Tuning a nanobody against a head-tail adaptor

A tyrosine on a beta strand stands out on this face of the head-tail adaptor, offering a binder both an aromatic ring and a hydroxyl group. Here a script makes swaps in a nanobody aimed at that face, always starting from the best design so far, the current lead. Every structure and outcome is computed: a model's score for the predicted interface settles each comparison, with no assay involved.

Target: MREYTFSEIVELIRVDEATGEETQRRSYAEIASVRGSETYQAMTVGLKPELMIVLPDWYDDYHGEKRLIYSGNEYRVLRAYKTEDLRAELTVYRLRPGVSDSDTFL

Starting nanobody: QVQLVESGGGLVQVGGSLRLSCVVSGSTFSNAAIGWYRQAPGKRREMVADIFSESNPYYAGSVKGRFTISRDNAKKTSYLQMNNVKPEDTGVYYCRLLGGGVYWGQGTQVTVSS

Computed backbone of the complex, before any changes:
């Protein structure tokens, strides 16, 4: 079993669908390497994942947010995975200038 | 074996005060975030306050200015001082430790009555 300290902080961003207003919610996190299979899958659609961000609990610490801020940089969530230990593993890539947060990929 | 035991819950009148304690065993405790969460019936469990070191408390907006979180690393204990309590503060209060894993206490009931 991998032990995490969860000593990092992320700000999870939720966008109000009606107004476009953003709110932020803080969570502790651990930063880890992107899994190799996730890197391969993302690159087939032209994305390059940068980090895996682990939140302590899928239900308590992750509410389905699609964007977050870590260390002053904004990231978009490519994939959210609930582990057997109920952690939230978020594979993220950096939101680059000119990319709209209104992009809705399925 | 990491264990967290909450105590100090009970009945308190609106505007009153209550102090909760969470004693941790089986963990280093230092360098681990400890927090207080609450759950009212039919609602999602929500963060109330957390503290990573004695100087870094953080509060939910609904309790800021009324509740104070602290920790005593020598006693491996966190405290939640609840002042000027309101009916919406009613719920089960849990402590959570982030230290080599995610650990929860069993919870202590707080009921605010008028």
């Amino acid at each position: 079993m991998r032990e995490y300290t969860f000593s990092e902080i992320v700000e999870l961003i939720r966008v109000d669908e009606a107004t476009g207003e953003e709110t932020q919610r803080r969570s502790y996190a651990e930063i880890a390497s992107v899994r190799g299979s996730e890197t391969y899958q993302a690159m087939t659609v032209g994305l390059k994942p940068e980090l895996m961000i682990v939140l302590p609990d899928w239900y308590d610490d992750y509410h389905g947010e699609k964007r977050l801020i870590y260390s002053g940089n904004e990231y978009r969530v490519l994939r959210a995975y609930k582990t057997e230990d109920l952690r939230a593993e978020l594979t993220v890539y950096r939101l680059r200038p000119g990319v709209s947060d209104s992009d809705t990929f399925l | 074996q990491v264990q967290l035991v909450e105590s100090g819950g009970g009945l308190v009148q609106v505007g009153g005060s209550l102090r909760l304690s969470c004693v941790v065993s089986g963990s280093t405790f230092s360098n681990a975030a400890i927090g207080w969460y609450r759950q009212a019936p039919g609602k999602r469990r929500e963060m109330v306050a957390d503290i990573f070191s004695e100087s870094n408390p953080y509060y939910a907006g609904s309790v800021k200015g009324r509740f104070t979180i602290s920790r005593d690393n020598a006693k491996k204990t966190s405290y939640l001082q609840m002042n000027n309590v309101k009916p919406e503060d009613t719920g089960v209060y849990y402590c959570r430790l982030l230290g080599g894993g995610v650990y929860w206490g069993q919870g202590t009931q707080v009921t605010v009555s008028s």

Residues are numbered sequentially along each chain, without an antibody numbering scheme. The tyrosine is target Y28, which initially meets the nanobody's A33 (CDR1), D50 and F52 (CDR2), and L98 (CDR3). Nearby, framework residues R44 and R45 reach target H63 and D60. All swaps are in the nanobody.

Trial 1. F52H, R96Q and G101D come together. F52 rests against target S7 and Y28, while in CDR3, R96 pairs with target D61 and G101 has no stable partner. Predicted affinity decreases sharply, and the model cannot place the nanobody reliably. Losing a salt bridge could be responsible, as could the more polar ring or the added acid.

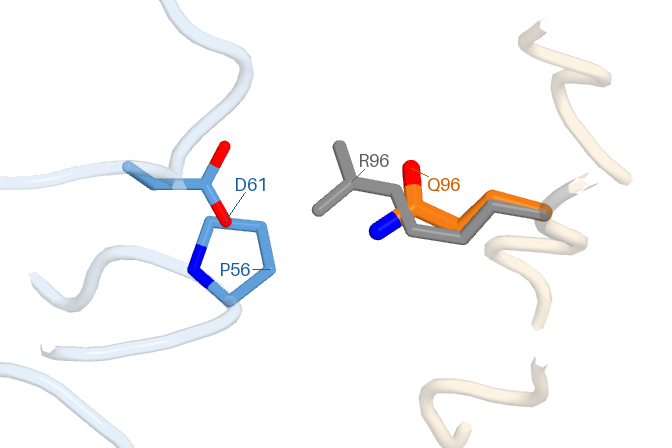
R96Q near target P56 and D61, overlaid on the earlier pose, with the old side chain gray, the new one orange and target residues blue. Dashes in these pictures mark polar contacts in a single prediction; the text follows the consensus of the predictions, so the two can differ.

Trial 2. G99R puts a long, positive side chain at a CDR3 position with no regular target contact. The score hardly moves, so the starting design stays. The arginine only grazes target E3 and Y4, and the nanobody's G100 gains a backbone hydrogen bond to target R87.

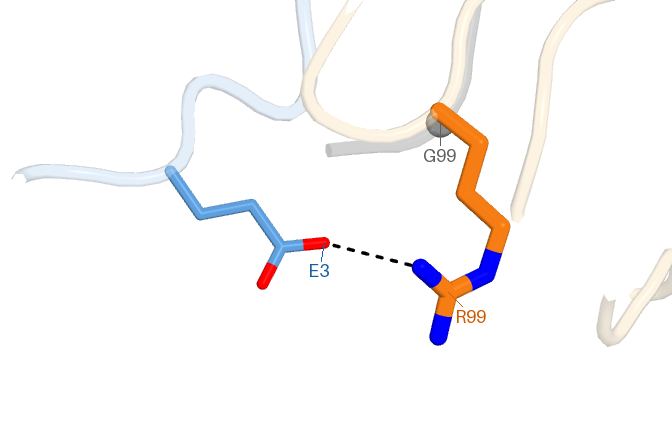
G99R beside target E3.

Trial 3. D50V, L98Y and G101A are combined. D50 forms a salt bridge with target R26 and hydrogen-bonds to Y28, L98 lies against target F6, Y28 and P56, and G101 is free. The variant scores far below the current lead, with no dependable pose. Lost polar contacts and crowding by the tyrosine are both plausible causes.

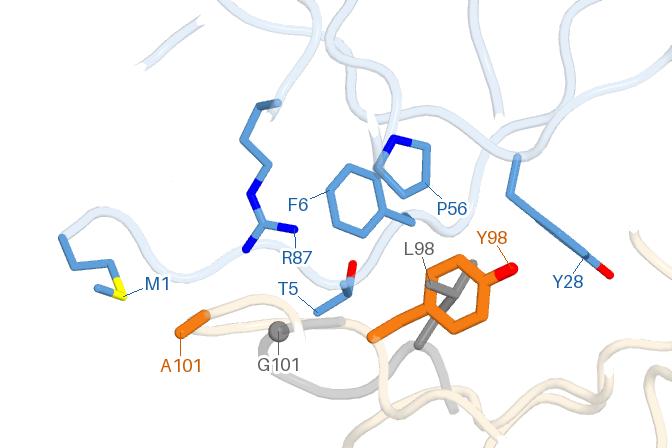
L98Y and G101A with target M1, F6, Y28, P56 and R87.

Trial 4. S55D and Y58I in CDR2 accompany G99R. Of the old residues, only Y58 has a steady contact, against target R26. Predicted affinity increases, and all three swaps are carried forward. I58 spreads across target I9, R26, S27 and Y28, while D55 and R99 find no lasting partner. The nanobody's N56 gains packing on I9 and a backbone hydrogen bond to Y28, and G100 again bonds to target R87. D50 gives up its salt bridge and hydrogen bond, and L98 leaves Y28. A better fit of isoleucine to the strands is a likely explanation, though it is not isolated here.

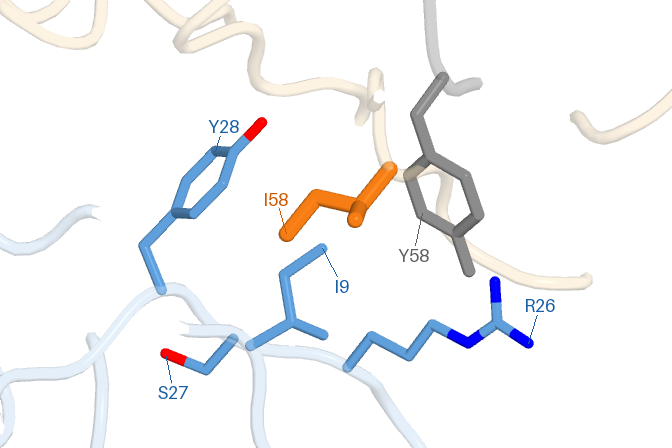
Y58I with target I9, R26, S27 and Y28.

Trial 5. I58F replaces the isoleucine spanning target I9, R26, S27 and Y28 with a flat ring. The predicted effect is strongly negative. Phenylalanine keeps only R26 and Y28, and the nanobody's N56 loses its hold on I9 and Y28. Like the original tyrosine, it misses I9 and S27, suggesting that shape matters here beyond hydrophobicity.

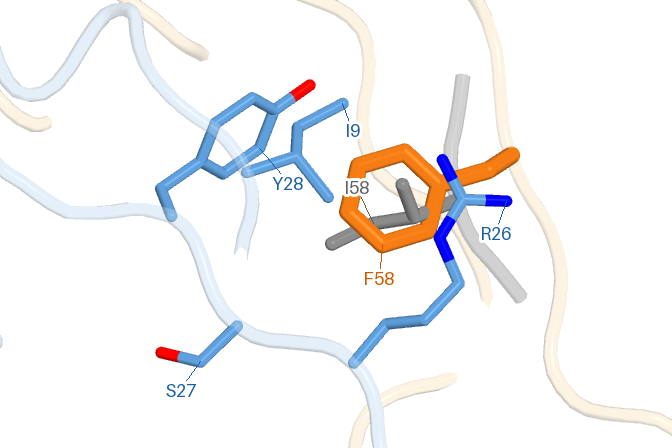
I58F with target I9, R26, S27 and Y28.

Trial 6. A33M lengthens the small CDR1 side chain that sits against target Y28. This is predicted to diminish binding greatly, and no reliable complex emerges. There is probably too little room beside the tyrosine for methionine.

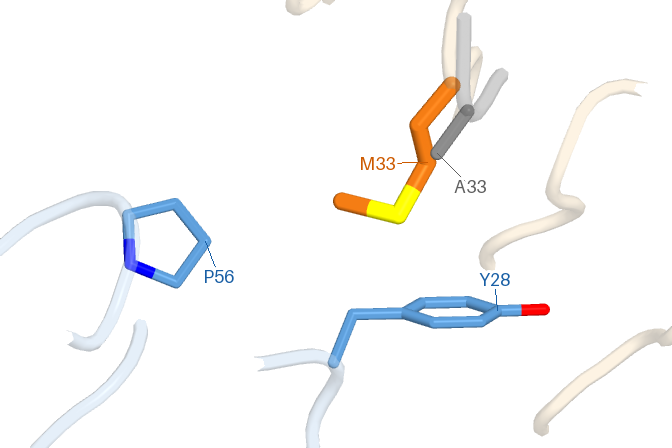
A33M near target Y28 and P56.

Trial 7. F52S is paired with R96Y. F52 packs against target S7 and Y28 and makes a backbone hydrogen bond to Y28; R96 holds the salt bridge to target D61. The pair scores far below the current lead, leaving the pose uncertain. Serine cannot cover the ring's surface and tyrosine lacks arginine's charge, so either could be costly.

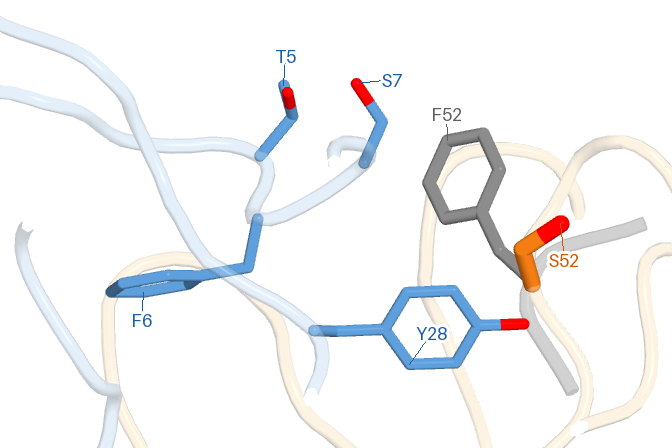
F52S overlaid on the earlier pose, with target T5, F6, S7 and Y28.

Trial 8. I51E and L98P alter a CDR2 residue that brushes target Y28 and the leucine against target F6 and P56. Predicted affinity falls steeply, without a trustworthy pose. Glutamate may disturb the nanobody's own packing, while proline could distort CDR3.

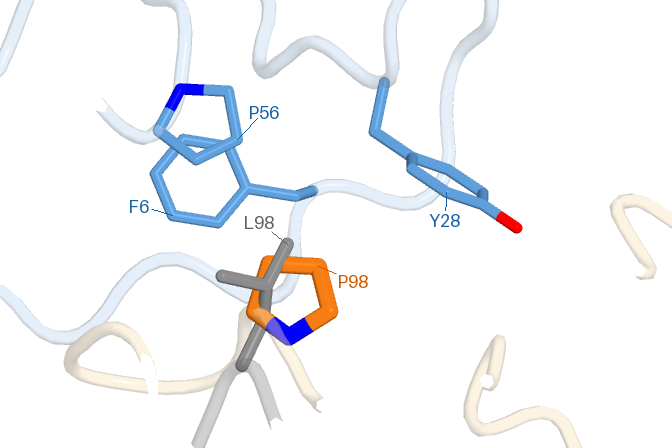
L98P with target F6, Y28 and P56.

Trial 9. L98G, on its own, removes the side chain that meets target F6 and P56. The predicted effect is heavily negative, and the model finds no convincing placement. This nonpolar patch appears to need filling, although glycine may also loosen the loop.

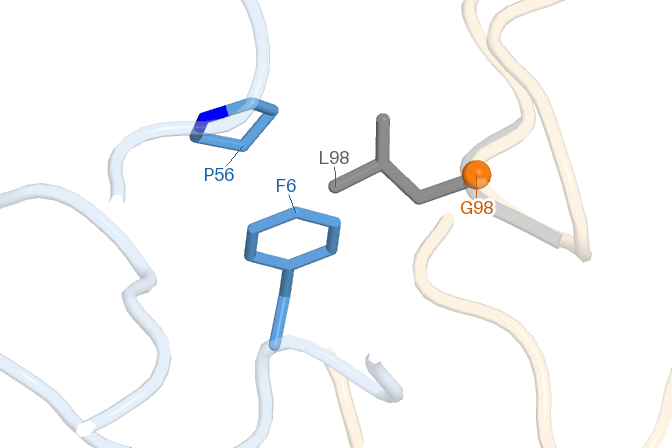
L98G overlaid on the earlier pose, with target F6 and P56.

Trial 10. G101V adds a branched side chain where CDR3 has no steady hold on the target. The swap is predicted to boost binding and joins the current lead. Valine lightly touches target R87, while the nanobody's N56 stops packing on target I9. These contacts explain little; valine may help by restraining a flexible loop.

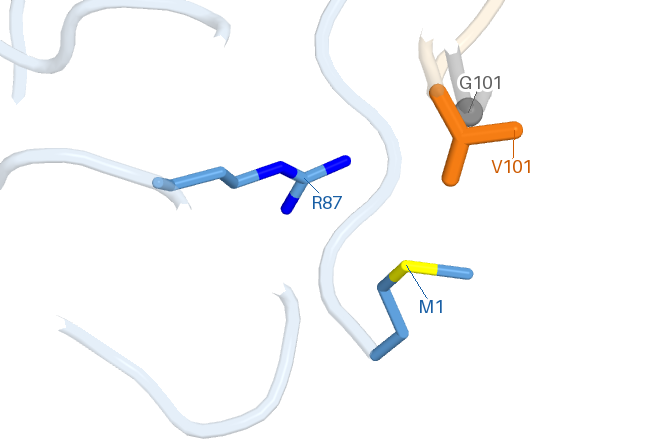
G101V with target M1 and R87.

Trial 11. I51Y and N56I change two CDR2 residues near target Y28, which I51 skims and N56 engages through a backbone hydrogen bond. The variant scores well below the current lead, a large drop with no credible pose. Extra bulk or altered backbone preferences might reshape the loop.

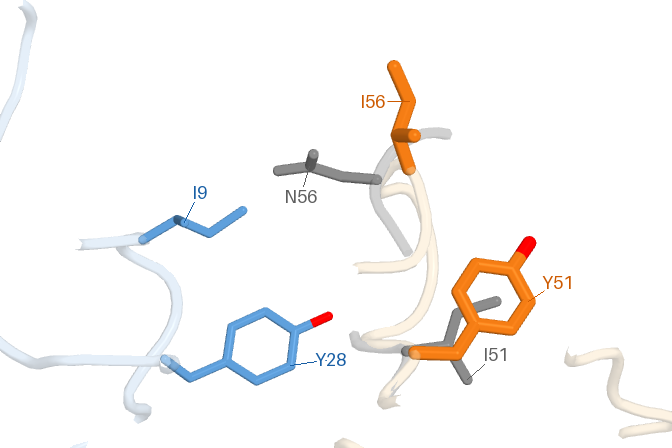
N56I and I51Y with target I9 and Y28.

Trial 12. F52L, N56G and R96F arrive together. F52 now covers target T5, S7 and Y28, N56 has its backbone bond to Y28, and R96 pairs with target D61. Predicted affinity decreases greatly, and the docking is unresolved. A ring and a charge disappear as the loop gains flexibility, so the cause cannot be separated out.

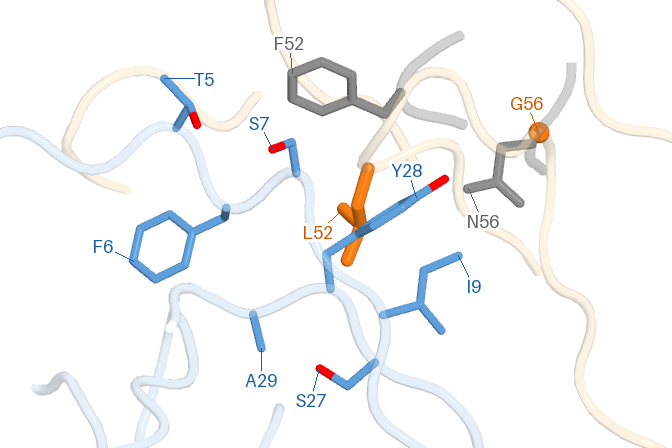
F52L and N56G overlaid on the earlier pose, with target T5, F6, S7, I9 and Y28.

Trial 13. E54P replaces a CDR2 glutamate that has no consistent target partner. The predicted effect is neutral, and the current lead stays. Proline also makes no steady contact, though the nanobody's N56 regains target I9. The loop seems to tolerate the added rigidity.

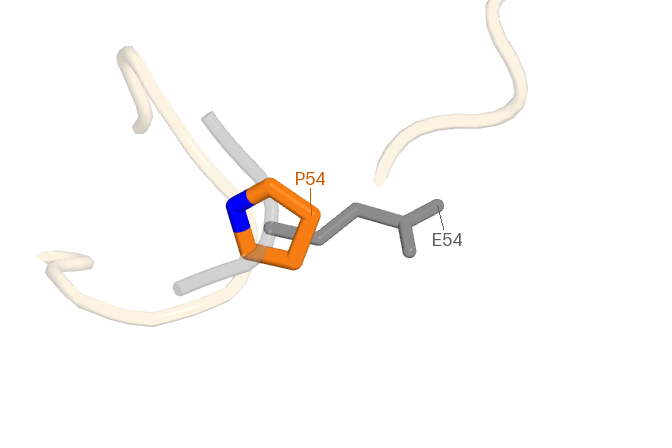
E54P, with no target residue close enough to draw.

Trial 14. F52Y adds a hydroxyl to the ring against target T5, S7 and Y28, and P57R replaces a CDR2 proline that just reaches Y28. The variant scores level with the current lead and is not kept. Y52 preserves the old contacts, adds target F6 and hydrogen-bonds to the backbone of T5, while R57 remains marginal. Keeping the ring seems compatible with this site, but the added contacts bring no net gain.

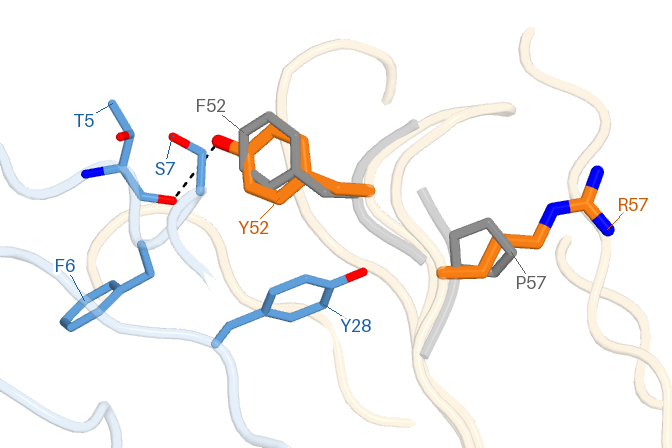
F52Y and P57R with target T5, F6, S7 and Y28.

Trial 15. I51V trims the residue that grazes target Y28, alongside E54P at the position without a partner. The pair scores above the current lead, and both swaps are kept. V51 still only grazes Y28, P54 stays clear, and the nanobody's N56 loses its backbone bond to Y28. Since E54P alone was neutral, the gain probably comes from valine or the combination, for reasons the contacts do not reveal.

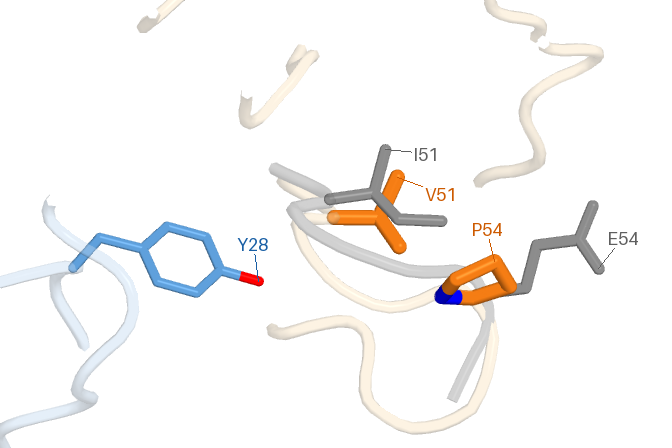
I51V and E54P with target Y28.

Trial 16. F52L, I58V and L98I all keep their hydrophobic character. F52 covers target T5, F6, S7 and Y28, I58 spans I9, R26, S27 and Y28, and L98 meets F6 and P56. The predicted effect is severely negative, with no secure pose. Together, these modest shape changes may spoil a close fit.

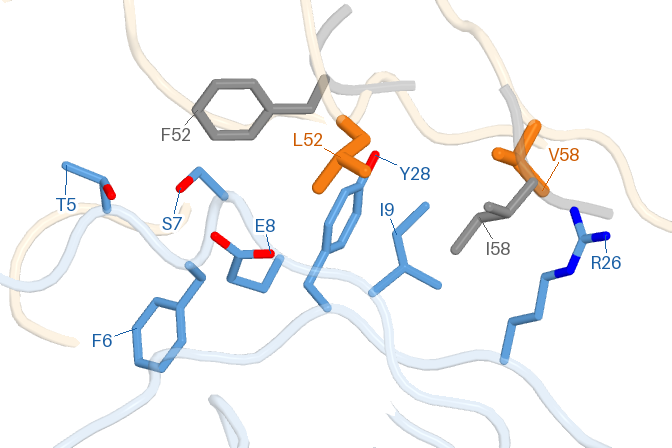
F52L and I58V with target T5, F6, S7, I9, R26 and Y28.

Trial 17. D50E, N56K and L98D are combined. D50 rests on target Y28, N56 lightly touches I9 and Y28, and L98 lies against target F6 and P56. The set is predicted to diminish binding drastically, and the nanobody has no settled position. An acid against that nonpolar patch is one suspect among the three.

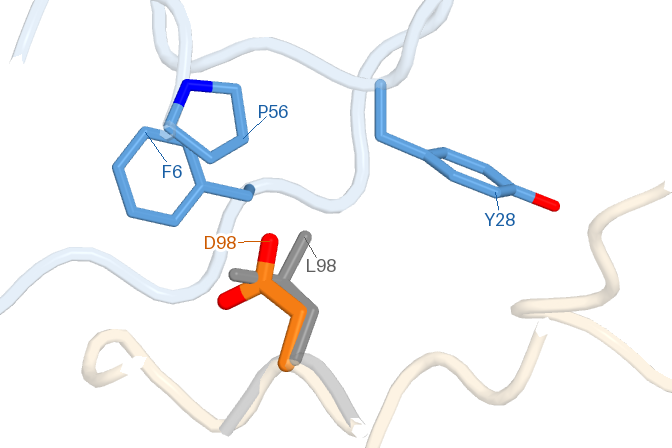
L98D overlaid on the earlier pose, with target F6, Y28 and P56.

Trial 18. F52I, N56D and G100S change the ring over target T5, F6, S7 and Y28, the asparagine skimming I9 and Y28, and the glycine whose backbone bonds to target R87. Predicted affinity drops a long way, and the pose is again unreliable. Losing the ring may contribute, as may restricting the glycine's backbone.

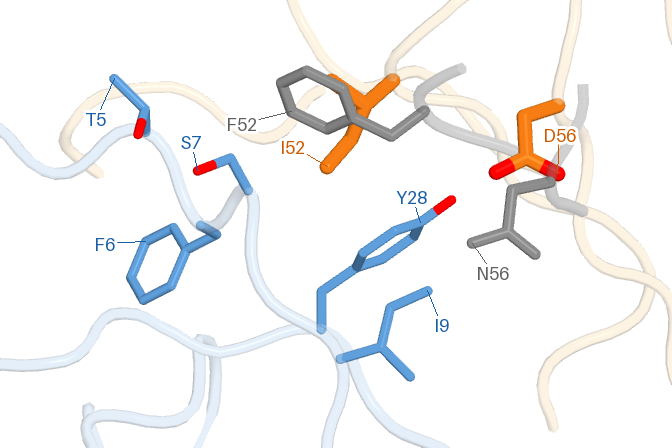
F52I and N56D with target T5, F6, S7, I9 and Y28.

Trial 19. L98I alone moves the branch point of the side chain against target F6 and P56. The variant scores far below the current lead. Isoleucine keeps both contacts, and the nanobody's Y37 gains a hydrogen bond to target D61. However, A33 loses target Y28, F52 loses F6 and V101 loses M1. Branching nearer the backbone probably shifts the surrounding fit.

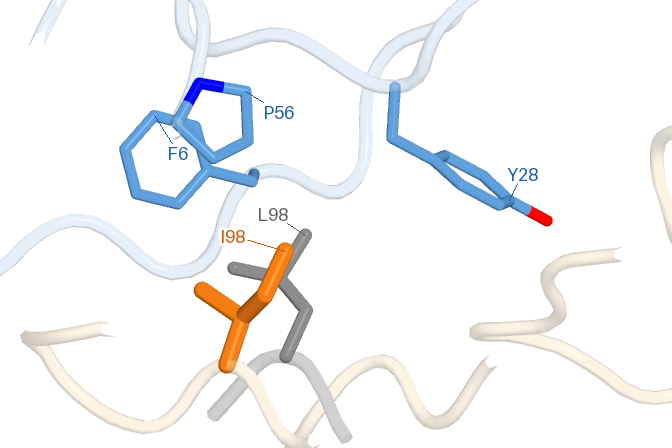
L98I with target F6, Y28 and P56.

The best design overall is the one from trial 15, carrying I51V, E54P, S55D, Y58I, G99R and G101V. It scores far above the start and has a confidently predicted interface.

Final nanobody: QVQLVESGGGLVQVGGSLRLSCVVSGSTFSNAAIGWYRQAPGKRREMVADVFSPDNPIYAGSVKGRFTISRDNAKKTSYLQMNNVKPEDTGVYYCRLLRGVVYWGQGTQVTVSS

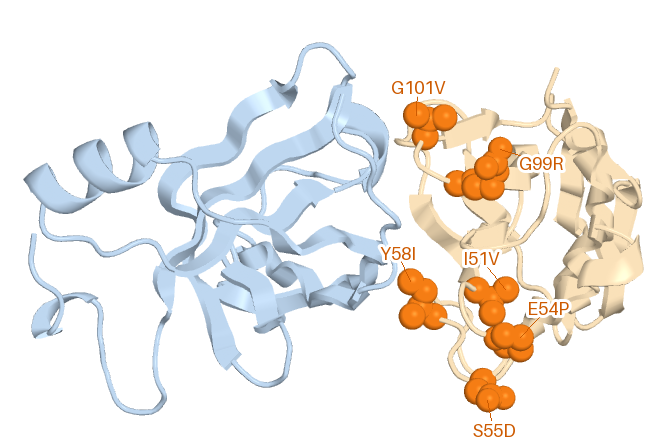
The final complex, with the target pale blue, the nanobody pale orange and changed side chains as orange spheres.

For this target, the predictions favor close packing around Y28: a small alanine at binder position 33, phenylalanine or perhaps tyrosine at 52, and isoleucine at 58 reaching across the strands. D50 also rests on Y28, though its original salt bridge seems dispensable. Position 98 favors leucine against target F6 and P56. Valine suits 101, finally packing on target M1, next to the G100 backbone bond to R87.

The target's acidic D60 and D61 pair with the binder's R45 and R96. The binder's R44 hydrogen-bonds to target H63, despite sitting near the like charge of R14, and its W104 packs on D60. These framework positions go untested.

The clearest things to avoid are methionine at 33, phenylalanine at 58, and glycine or isoleucine at 98. Replacing R96, or putting anything tried other than tyrosine at 52, also accompanies large predicted losses, though always alongside other swaps.